The target is a glutaredoxin from a Bacteroidota bacterium.

Target sequence: MQIVNSGSVLFYNGTDSLGKKTYAYAKSQGEKMNFQDLNLASLSSTTLQVILHALKISAKDLINRADPRYQAQWRGKELDDDAWLNVLKKNPYLIKWPILFHNGNVYLCQTPNDVFKK

Starting nanobody, numbered sequentially along the chain: QVKLEESGGGLVQAGGSLRLSCAASERIFSRYTVAWFRQAPGAEREFVAVIFRRDGKTYYADSVKGRFTISRDNAKVTVYLQMNNLKREDTAVYFCAVSLLGIIVPEPQFFSYWGQGTQVTVSS

The predicted pose of the binder on its target:
């Protein structure tokens, strides 16, 4: 991976619509930032824990409930916080990507424009 | 160019303590994010602890929470890792690393400068 000298990293899933649009929008605006496509690299368990801590949410709250694989396999299951964390570690595609790291803060991007509204 | 030098490693009995130091060739630690990583033989480099430049916020790997403390001495341009209640699983080469970015992502690729490492060996 090539690293640019920037205080920003955008983690995104390059196979989903929001991920593609967010990446394209950020690139089109010419801002210098680091991009991490989760289909080309794995996410460490530690980075997931930093995300949850910085956002002050549970693992369950980080689930993209609209994902068909969540609906098919996980919806309605009653798991504790540690079990949901393990689900996300083993199934990172369920995470609410894209996620922006900017100057020590973590943001969930719900629309492509969110990469610049921080 | 930033040069980093770790010290304080050695052989210690399980349950014991060590204090690692990371000294820099320049006065950089008040301005940059600093982390400790470790690597056991045959394993990938693993995040241990980070201290964030802006507000001094710290994060720890779950395996070391409550036992290790990262701190920064701005007057001496040194970063420390206090390691208490050491376990055999803590045996590794410990590396100090600096990110020129204001990033708290604990992934090695975001750290630009690395020390040579200091060996910590925990015996039973």
């Amino acid at each position: 991976m090539q690293i640019v000298n920037s205080g920003s990293v955008l983690f995104y899933n390059g196979t989903d619509s929001l991920g593609k649009k967010t990446y394209a929008y950020a690139k089109s605006q010419g801002e210098k930032m680091n991009f991490q496509d989760l289909n080309l690299a794995s996410l460490s368990s530690t980075t997931l824990q930093v995300i949850l801590h910085a956002l002050k949410i549970s693992a369950k709250d980080l689930i993209n409930r609209a994902d068909p694989r969540y609906q098919a396999q996980w919806r309605g299951k009653e798991l504790d916080d540690d079990a949901w964390l393990n689900v996300l570690k083993k199934n990172p595609y369920l995470i609410k990507w894209p996620i922006l790291f900017h100057n020590g803060n973590v943001y969930l991007c719900q629309t492509p424009n969110d990469v610049f509204k921080k | 160019q930033v040069k980093l030098e770790e010290s304080g490693g050695g052989l210690v009995q399980a349950g014991g303590s060590l204090r690692l130091s990371c000294a820099a060739s320049e006065r950089i630690f008040s301005r940059y994010t600093v982390a400790w990583f470790r690597q056991a033989p045959g394993a990938e480099r693993e995040f241990v602890a980070v201290i964030f430049r802006r507000d001094g916020k710290t994060y720890y790997a779950d395996s070391v929470k409550g036992r290790f403390t990262i701190s920064r001495d701005n007057a001496k341009v040194t970063v420390y890792l206090q390691m208490n209640n050491l376990k055999r699983e803590d045996t590794a080469v410990y590396f100090c690393a600096v990110s020129l970015l204001g990033i708290i992502v604990p992934e090695p690729q975001f750290f630009s400068y690395w020390g040579q490492g200091t060996q910590v060996t925990v015996s039973s």

All structures and binding effects here are inferred by computation, and none has been measured.

Mutant 1: assuming the binder acquires L101P, I103V and P106V, the complex is predicted to be less stable. In the starting CDR3, L101 lies against target N5 and S6, I103 against target G7 and V9, and P106 against target helix residues T46, T47 and V50. The mutant has no reliable placement. Moving a rigid proline within the loop may distort it. The starting design remains the baseline.

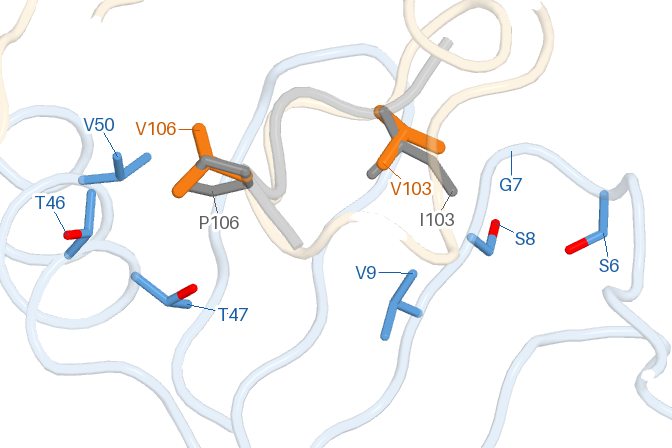
I103V and P106V near target V9, T46, T47 and V50, with old side chains gray, new ones orange and target residues blue. Each close-up shows one of several predicted models, with close polar atoms joined by dashes; the text goes by what most predictions agree on, which may be fewer bonds.

Mutant 2: in this binder, T33I, I103V and I104T are predicted to boost binding. Position 33 in CDR1 makes no lasting contact. The shorter V103 keeps target G7 but loses V9, and T104 keeps target G104 but loses V50. Binder V105 and F52 pick up those valines, respectively, and Y59 reaches target Q49. Smaller side chains may let their neighbors settle. This becomes the baseline.

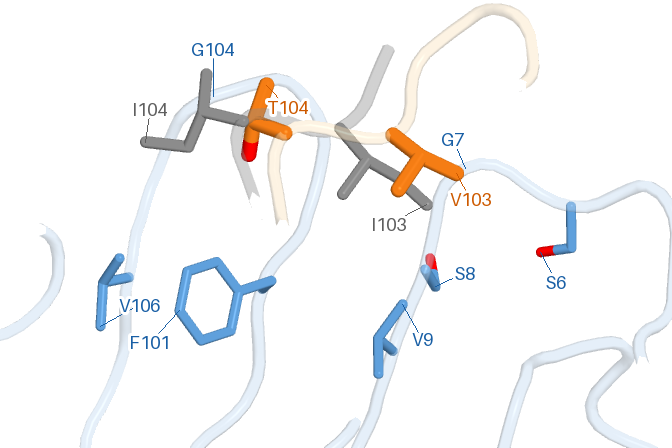
I103V and I104T near target G7, V9, F101 and G104.

Mutant 3: the interface after I28L, R53W and K57G is modelled as more stable. Binder positions 28 and 53 have no persistent contacts before or after. In CDR2, K57 gives up its contact with target H53, and binder Y59 gains a hydrogen bond to that histidine. Removing the long lysine may make room for the tyrosine. All three edits enter the baseline.

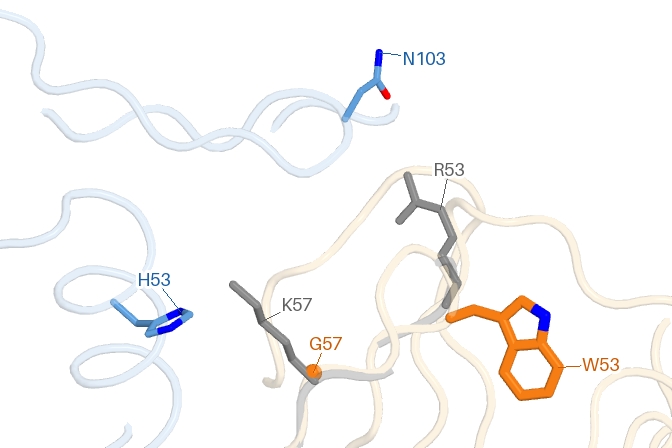
K57G and R53W with target H53 and N103.

Mutant 4: all told, the F29S, R31D and L101G variant is predicted to bind far more weakly. Binder position 29 stays clear of the target, while D31 loses the arginine's hydrogen bond and packing with target N103. The binder shifts, and G101 forms a backbone hydrogen bond with target G104, but binder Y59, V103 and T104 lose packing. The baseline stands.

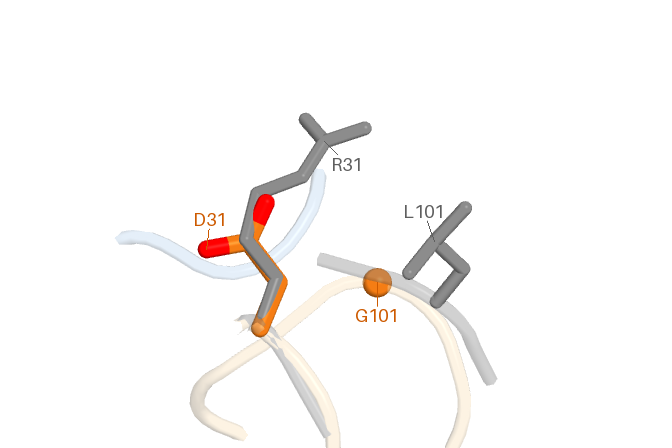
L101G and R31D, with the old binder laid onto the new pose and no target residue close enough to draw.

Mutant 5: assuming the binder acquires G102A, V105N and P106R, the complex is expected to be much less stable. In the baseline, G102 skims target G7, N103 and G104, and V105 sits on target V9, F11 and F101. No dependable pose emerges. Polar asparagine probably suits that hydrophobic strand surface poorly, and arginine is bulky for the helix contact at binder P106. The edits are dropped.

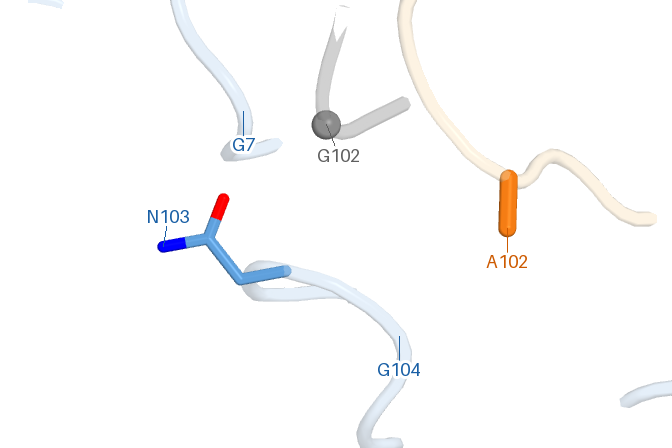
G102A near target G7, N103 and G104, with the mutant laid onto the earlier pose.

Mutant 6: in this binder, L101N, G102N and V105T sharply reduce predicted binding. The baseline's L101 only grazes target S6 and G7, so it has little packing to lose. Threonine matches the shape of binder V105 but brings a hydroxyl to the target's phenylalanines, and N102 may crowd the loop. The placement is uncertain, and the baseline is kept.

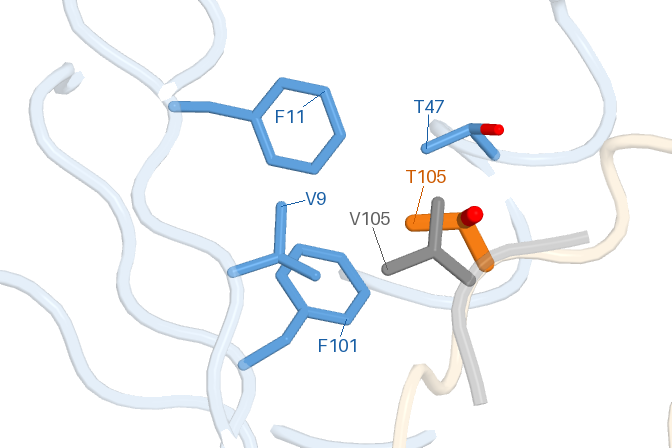
V105T with target V9, F11, T47 and F101.

Mutant 7: the interface after F52L, L101E and F110Y is predicted to be about as stable as before. Binder L52 still rests on target V50, and E101 is as peripheral as the leucine. Y110 in CDR3 keeps target I3, V9 and N34, and its contact with Q36 becomes a hydrogen bond. Preserved packing plausibly explains the tie. The baseline is unchanged.

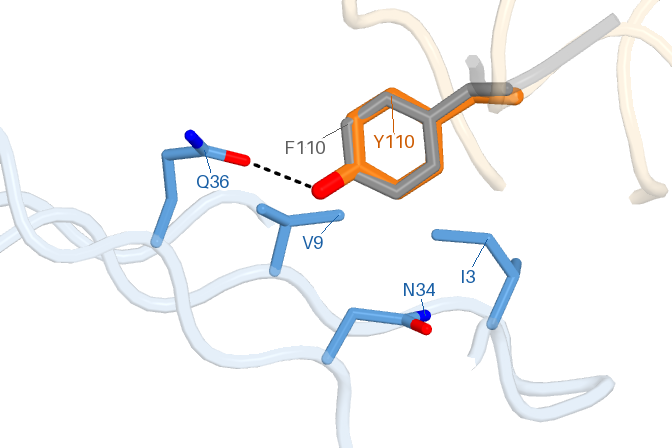
F110Y with target I3, V9, N34 and Q36.

Mutant 8: all told, the R31A, R54Q and T104Y variant is predicted to bind far more weakly. The baseline's arginines hold a target loop, R31 bonding to N103 and R54 to the backbone of G104, which binder T104 also touches. The mutant cannot be placed reliably. Shorter replacements may not reach the loop, and tyrosine may be too large. Nothing carries forward.

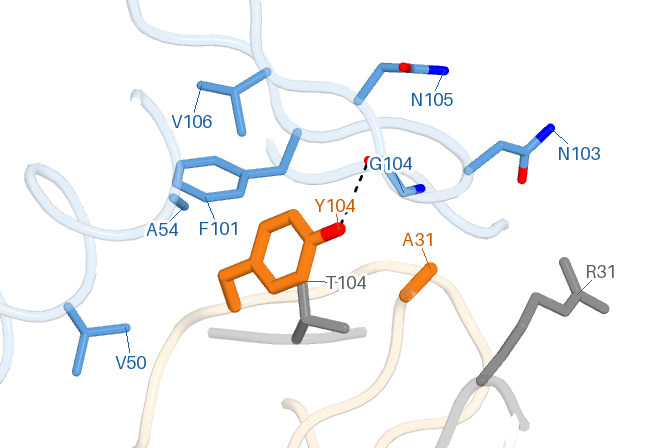
T104Y and R31A near target V50, F101, N103 and G104.

Mutant 9: assuming the binder acquires V50N, R54I and T104I, the modelled complex is much less stable. The binder's own V50, in CDR2, only brushes target T46 in the baseline. The mutant's pose is unresolved. The starting design accommodates I104, so suspicion leans toward the polar N50 or toward I54, whose side chain cannot hydrogen bond to target G104. The baseline stays.

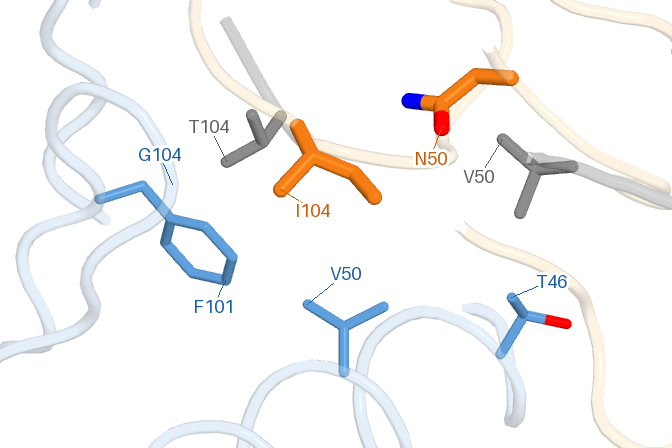
T104I and V50N with target T46, V50, F101 and G104.

Mutant 10: in this binder, R54D, T104Q and E107L are expected to reduce binding greatly. D54 loses the bond to target G104, Q104 makes only glancing contacts, and nonpolar L107 forfeits the glutamate's hydrogen bonds to target S44 and T47. The binder shifts, bringing its F52 onto target H53 but its K65 near target K89, where like charges may repel. The edits are discarded.

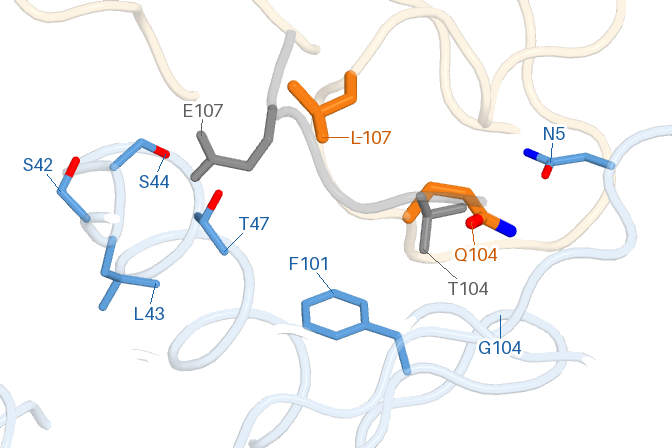
T104Q and E107L near target S44, T47, F101 and G104.

Mutant 11: the interface after F52W, E107G and F110L is predicted to be far less stable. No trustworthy pose is found. Tryptophan may overfill the binder's contact with target V50, glycine removes the carboxylate facing target S44 and T47, and leucine offers less surface to target I3, V9, N34 and Q36. The causes cannot be separated, and the baseline holds.

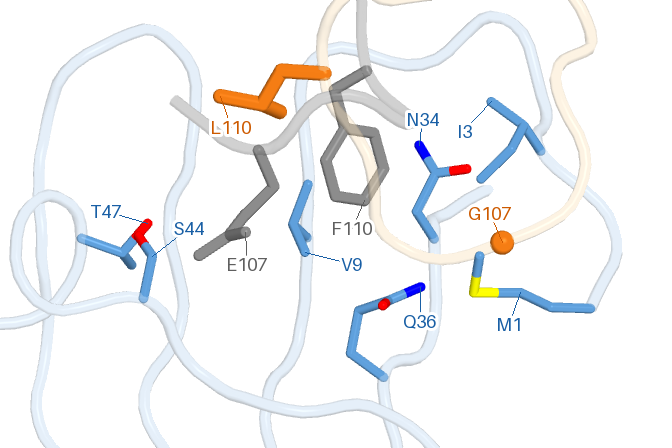
F110L and E107G near target V9, N34, S44 and T47, with the mutant laid onto the earlier pose.

Mutant 12: all told, the R31V, Y59H and V103I variant is predicted to bind more weakly. V31 loses target N103. Binder Y59 spans target T46, Q49, V50 and H53, whereas the smaller H59 engages only Q49. In a shifted pose, I103 meets target A54 and bonds to the G104 backbone, while binder E107 lets go of target S44. The gains apparently fall short, and the baseline remains.

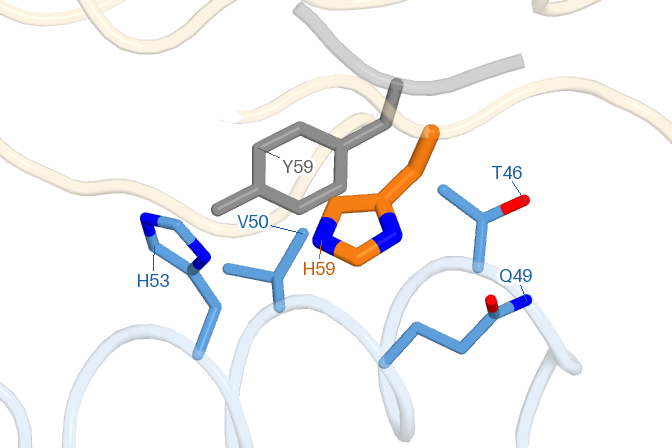
Y59H with target T46, Q49, V50 and H53.

Mutant 13: assuming the binder acquires L101E, P106R and E107Q, the complex is expected to be much less stable. Its placement is unclear. E101 is tolerated in mutant 7, which points toward the other edits. Arginine again replaces the compact proline against target T46, T47 and V50, and glutamine removes the charge beside target S44. The baseline is retained.

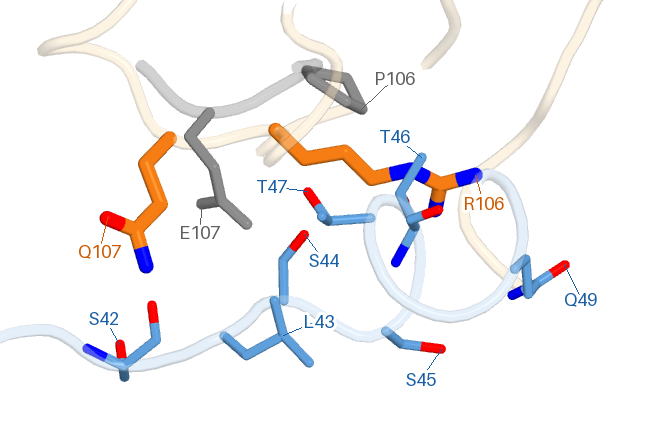
P106R and E107Q near target S44, T46 and T47, with the mutant laid onto the earlier pose.

Mutant 14: in this binder, L28T, V105P and Q109E strongly reduce predicted binding. The baseline's L28 has no lasting contact, while its Q109 lies on target M1 and I3 and bonds to Q36. No credible pose appears. Proline may bend CDR3 away from target V9, F11 and F101, and E109 puts a charge beside nonpolar residues. None of the edits is kept.

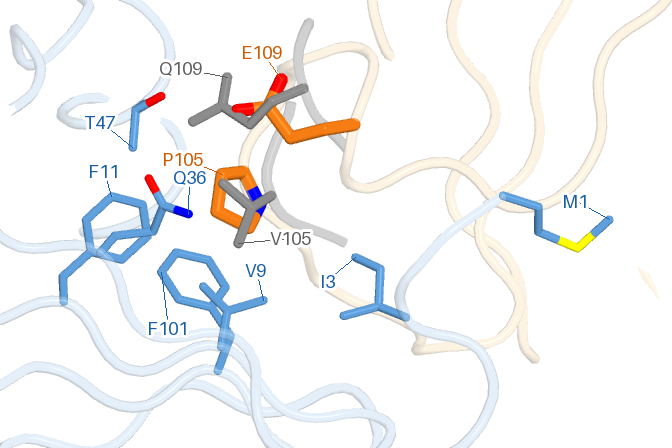
V105P and Q109E near target M1, I3, V9, F11, Q36 and F101.

Mutant 15: the interface after R31D, I33T and L101P is modelled as less stable. Binder position 33 remains out of contact, and P101 skims the target much as leucine does. The clearest change is that D31 loses target N103, making the missing arginine the likeliest cause. The baseline stands.

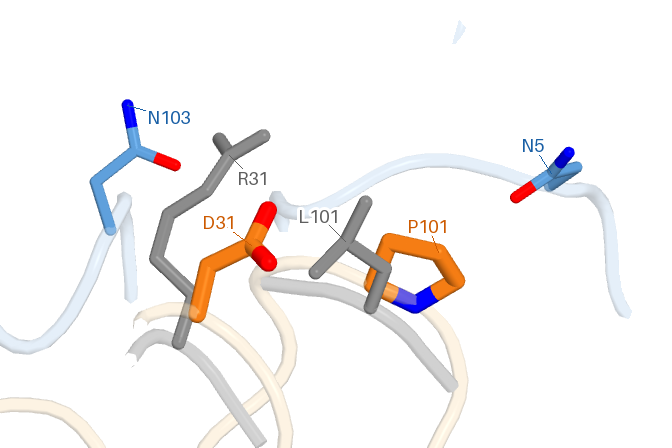
L101P and R31D with target N5 and N103.

Mutant 16: all told, the F29S, L100G and L101G variant is predicted to bind far more strongly. S29 makes no contact, and the leucines give up only faint ones. The binder shifts, and G101 forms a backbone hydrogen bond with target G104. Binder R31 now bonds to the target N103 backbone, and F52 and D55 engage target H53, although Y59, V103 and T104 shed some packing. Glycines may let CDR3 approach more closely. Mutant 4 shares F29S and L101G, so the difference lies in keeping R31, adding L100G, or both. This becomes the baseline.

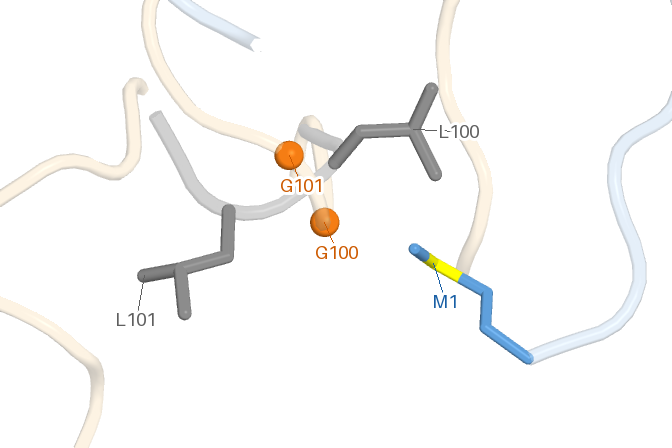
L101G and L100G with target M1, the old binder laid onto the new pose.

Mutant 17: assuming the binder acquires R31D, V103P and V105I, the complex is predicted to be much less stable. D31 touches target G104 but loses the N103 bond. The baseline's V103 rests on target A54 and bonds to the G104 backbone, whereas P103, lacking an amide hydrogen, moves to target V9. I105 keeps the hydrophobic patch and adds target T47, but binder G101 loses its backbone bond as the pose shifts. Broken backbone pairing plausibly outweighs the added contacts. The edits are dropped.

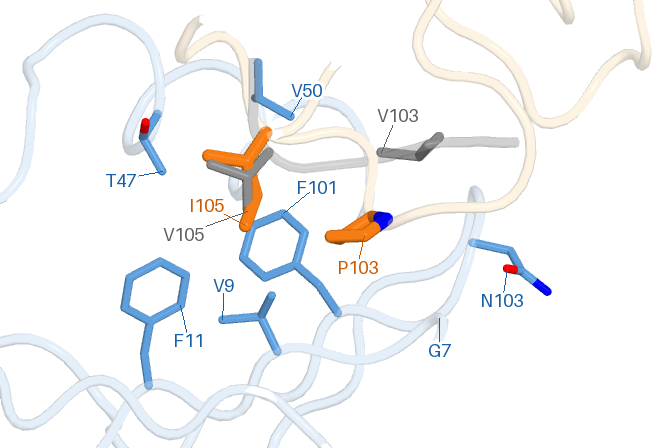
V105I and V103P near target V9, F11, T47 and F101.

Mutant 18: in this binder, R31H, G57S and P106K are expected to reduce binding sharply. The baseline's G57 only brushes target H53, and the mutant has no reliable pose. Histidine may not reach the target N103 backbone, and a long, charged lysine probably fits poorly against target T46, T47 and V50. The baseline is kept.

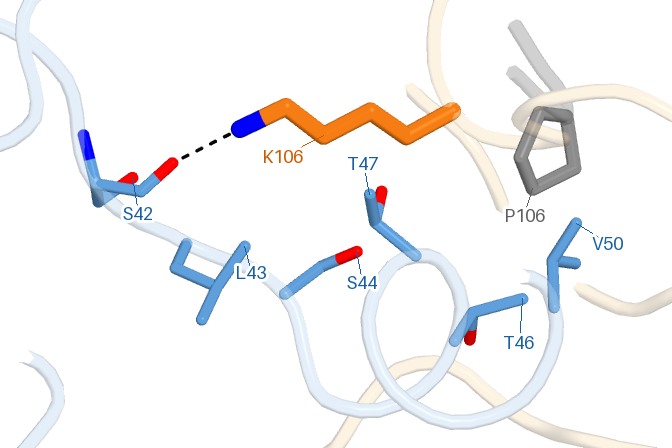
P106K near target T46, T47 and V50.

Mutant 16 is the best design overall, with a confidently modelled interface and far stronger predicted binding than the start. It carries I28L, F29S, T33I, R53W, K57G, L100G, L101G, I103V and I104T.

Final sequence: QVKLEESGGGLVQAGGSLRLSCAASERLSSRYIVAWFRQAPGAEREFVAVIFWRDGGTYYADSVKGRFTISRDNAKVTVYLQMNNLKREDTAVYFCAVSGGGVTVPEPQFFSYWGQGTQVTVSS

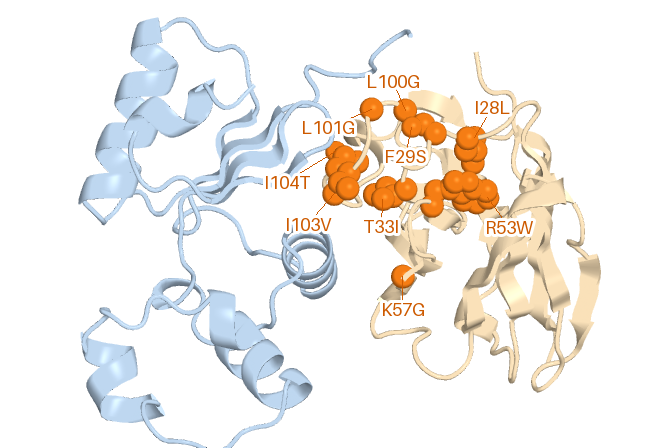
The final complex, with the target pale blue, the binder pale orange and side chains that differ from the start as orange spheres.

Because edits always come in groups, the preferences at single positions are inferences. The predictions favor a CDR3 with small side chains at 100 to 104, letting binder G101 and V103 pair with the backbone of target G104, supported by binder R31 at target N103. They favor compact, nonpolar V105 on target V9, F11 and F101, P106 against target T46, T47 and V50, and an aromatic residue at binder 110 over target V9 and N34.

Along the target helix, they favor a hydrophobic residue at binder 52 for target V50, Y59 for target Q49 and H53, and D55 as a further hydrogen-bond partner for H53. In the binder framework, F47 covers target T46 and D62 forms a salt bridge with target K89.

The changes to avoid are polar residues or proline at binder 105, long charged residues at 106, and proline at 103. Every mutant that replaces binder R31, R54, G102 or E107 also has weaker predicted binding, so these are best kept, although only R31 among them makes a clear contact in the final complex.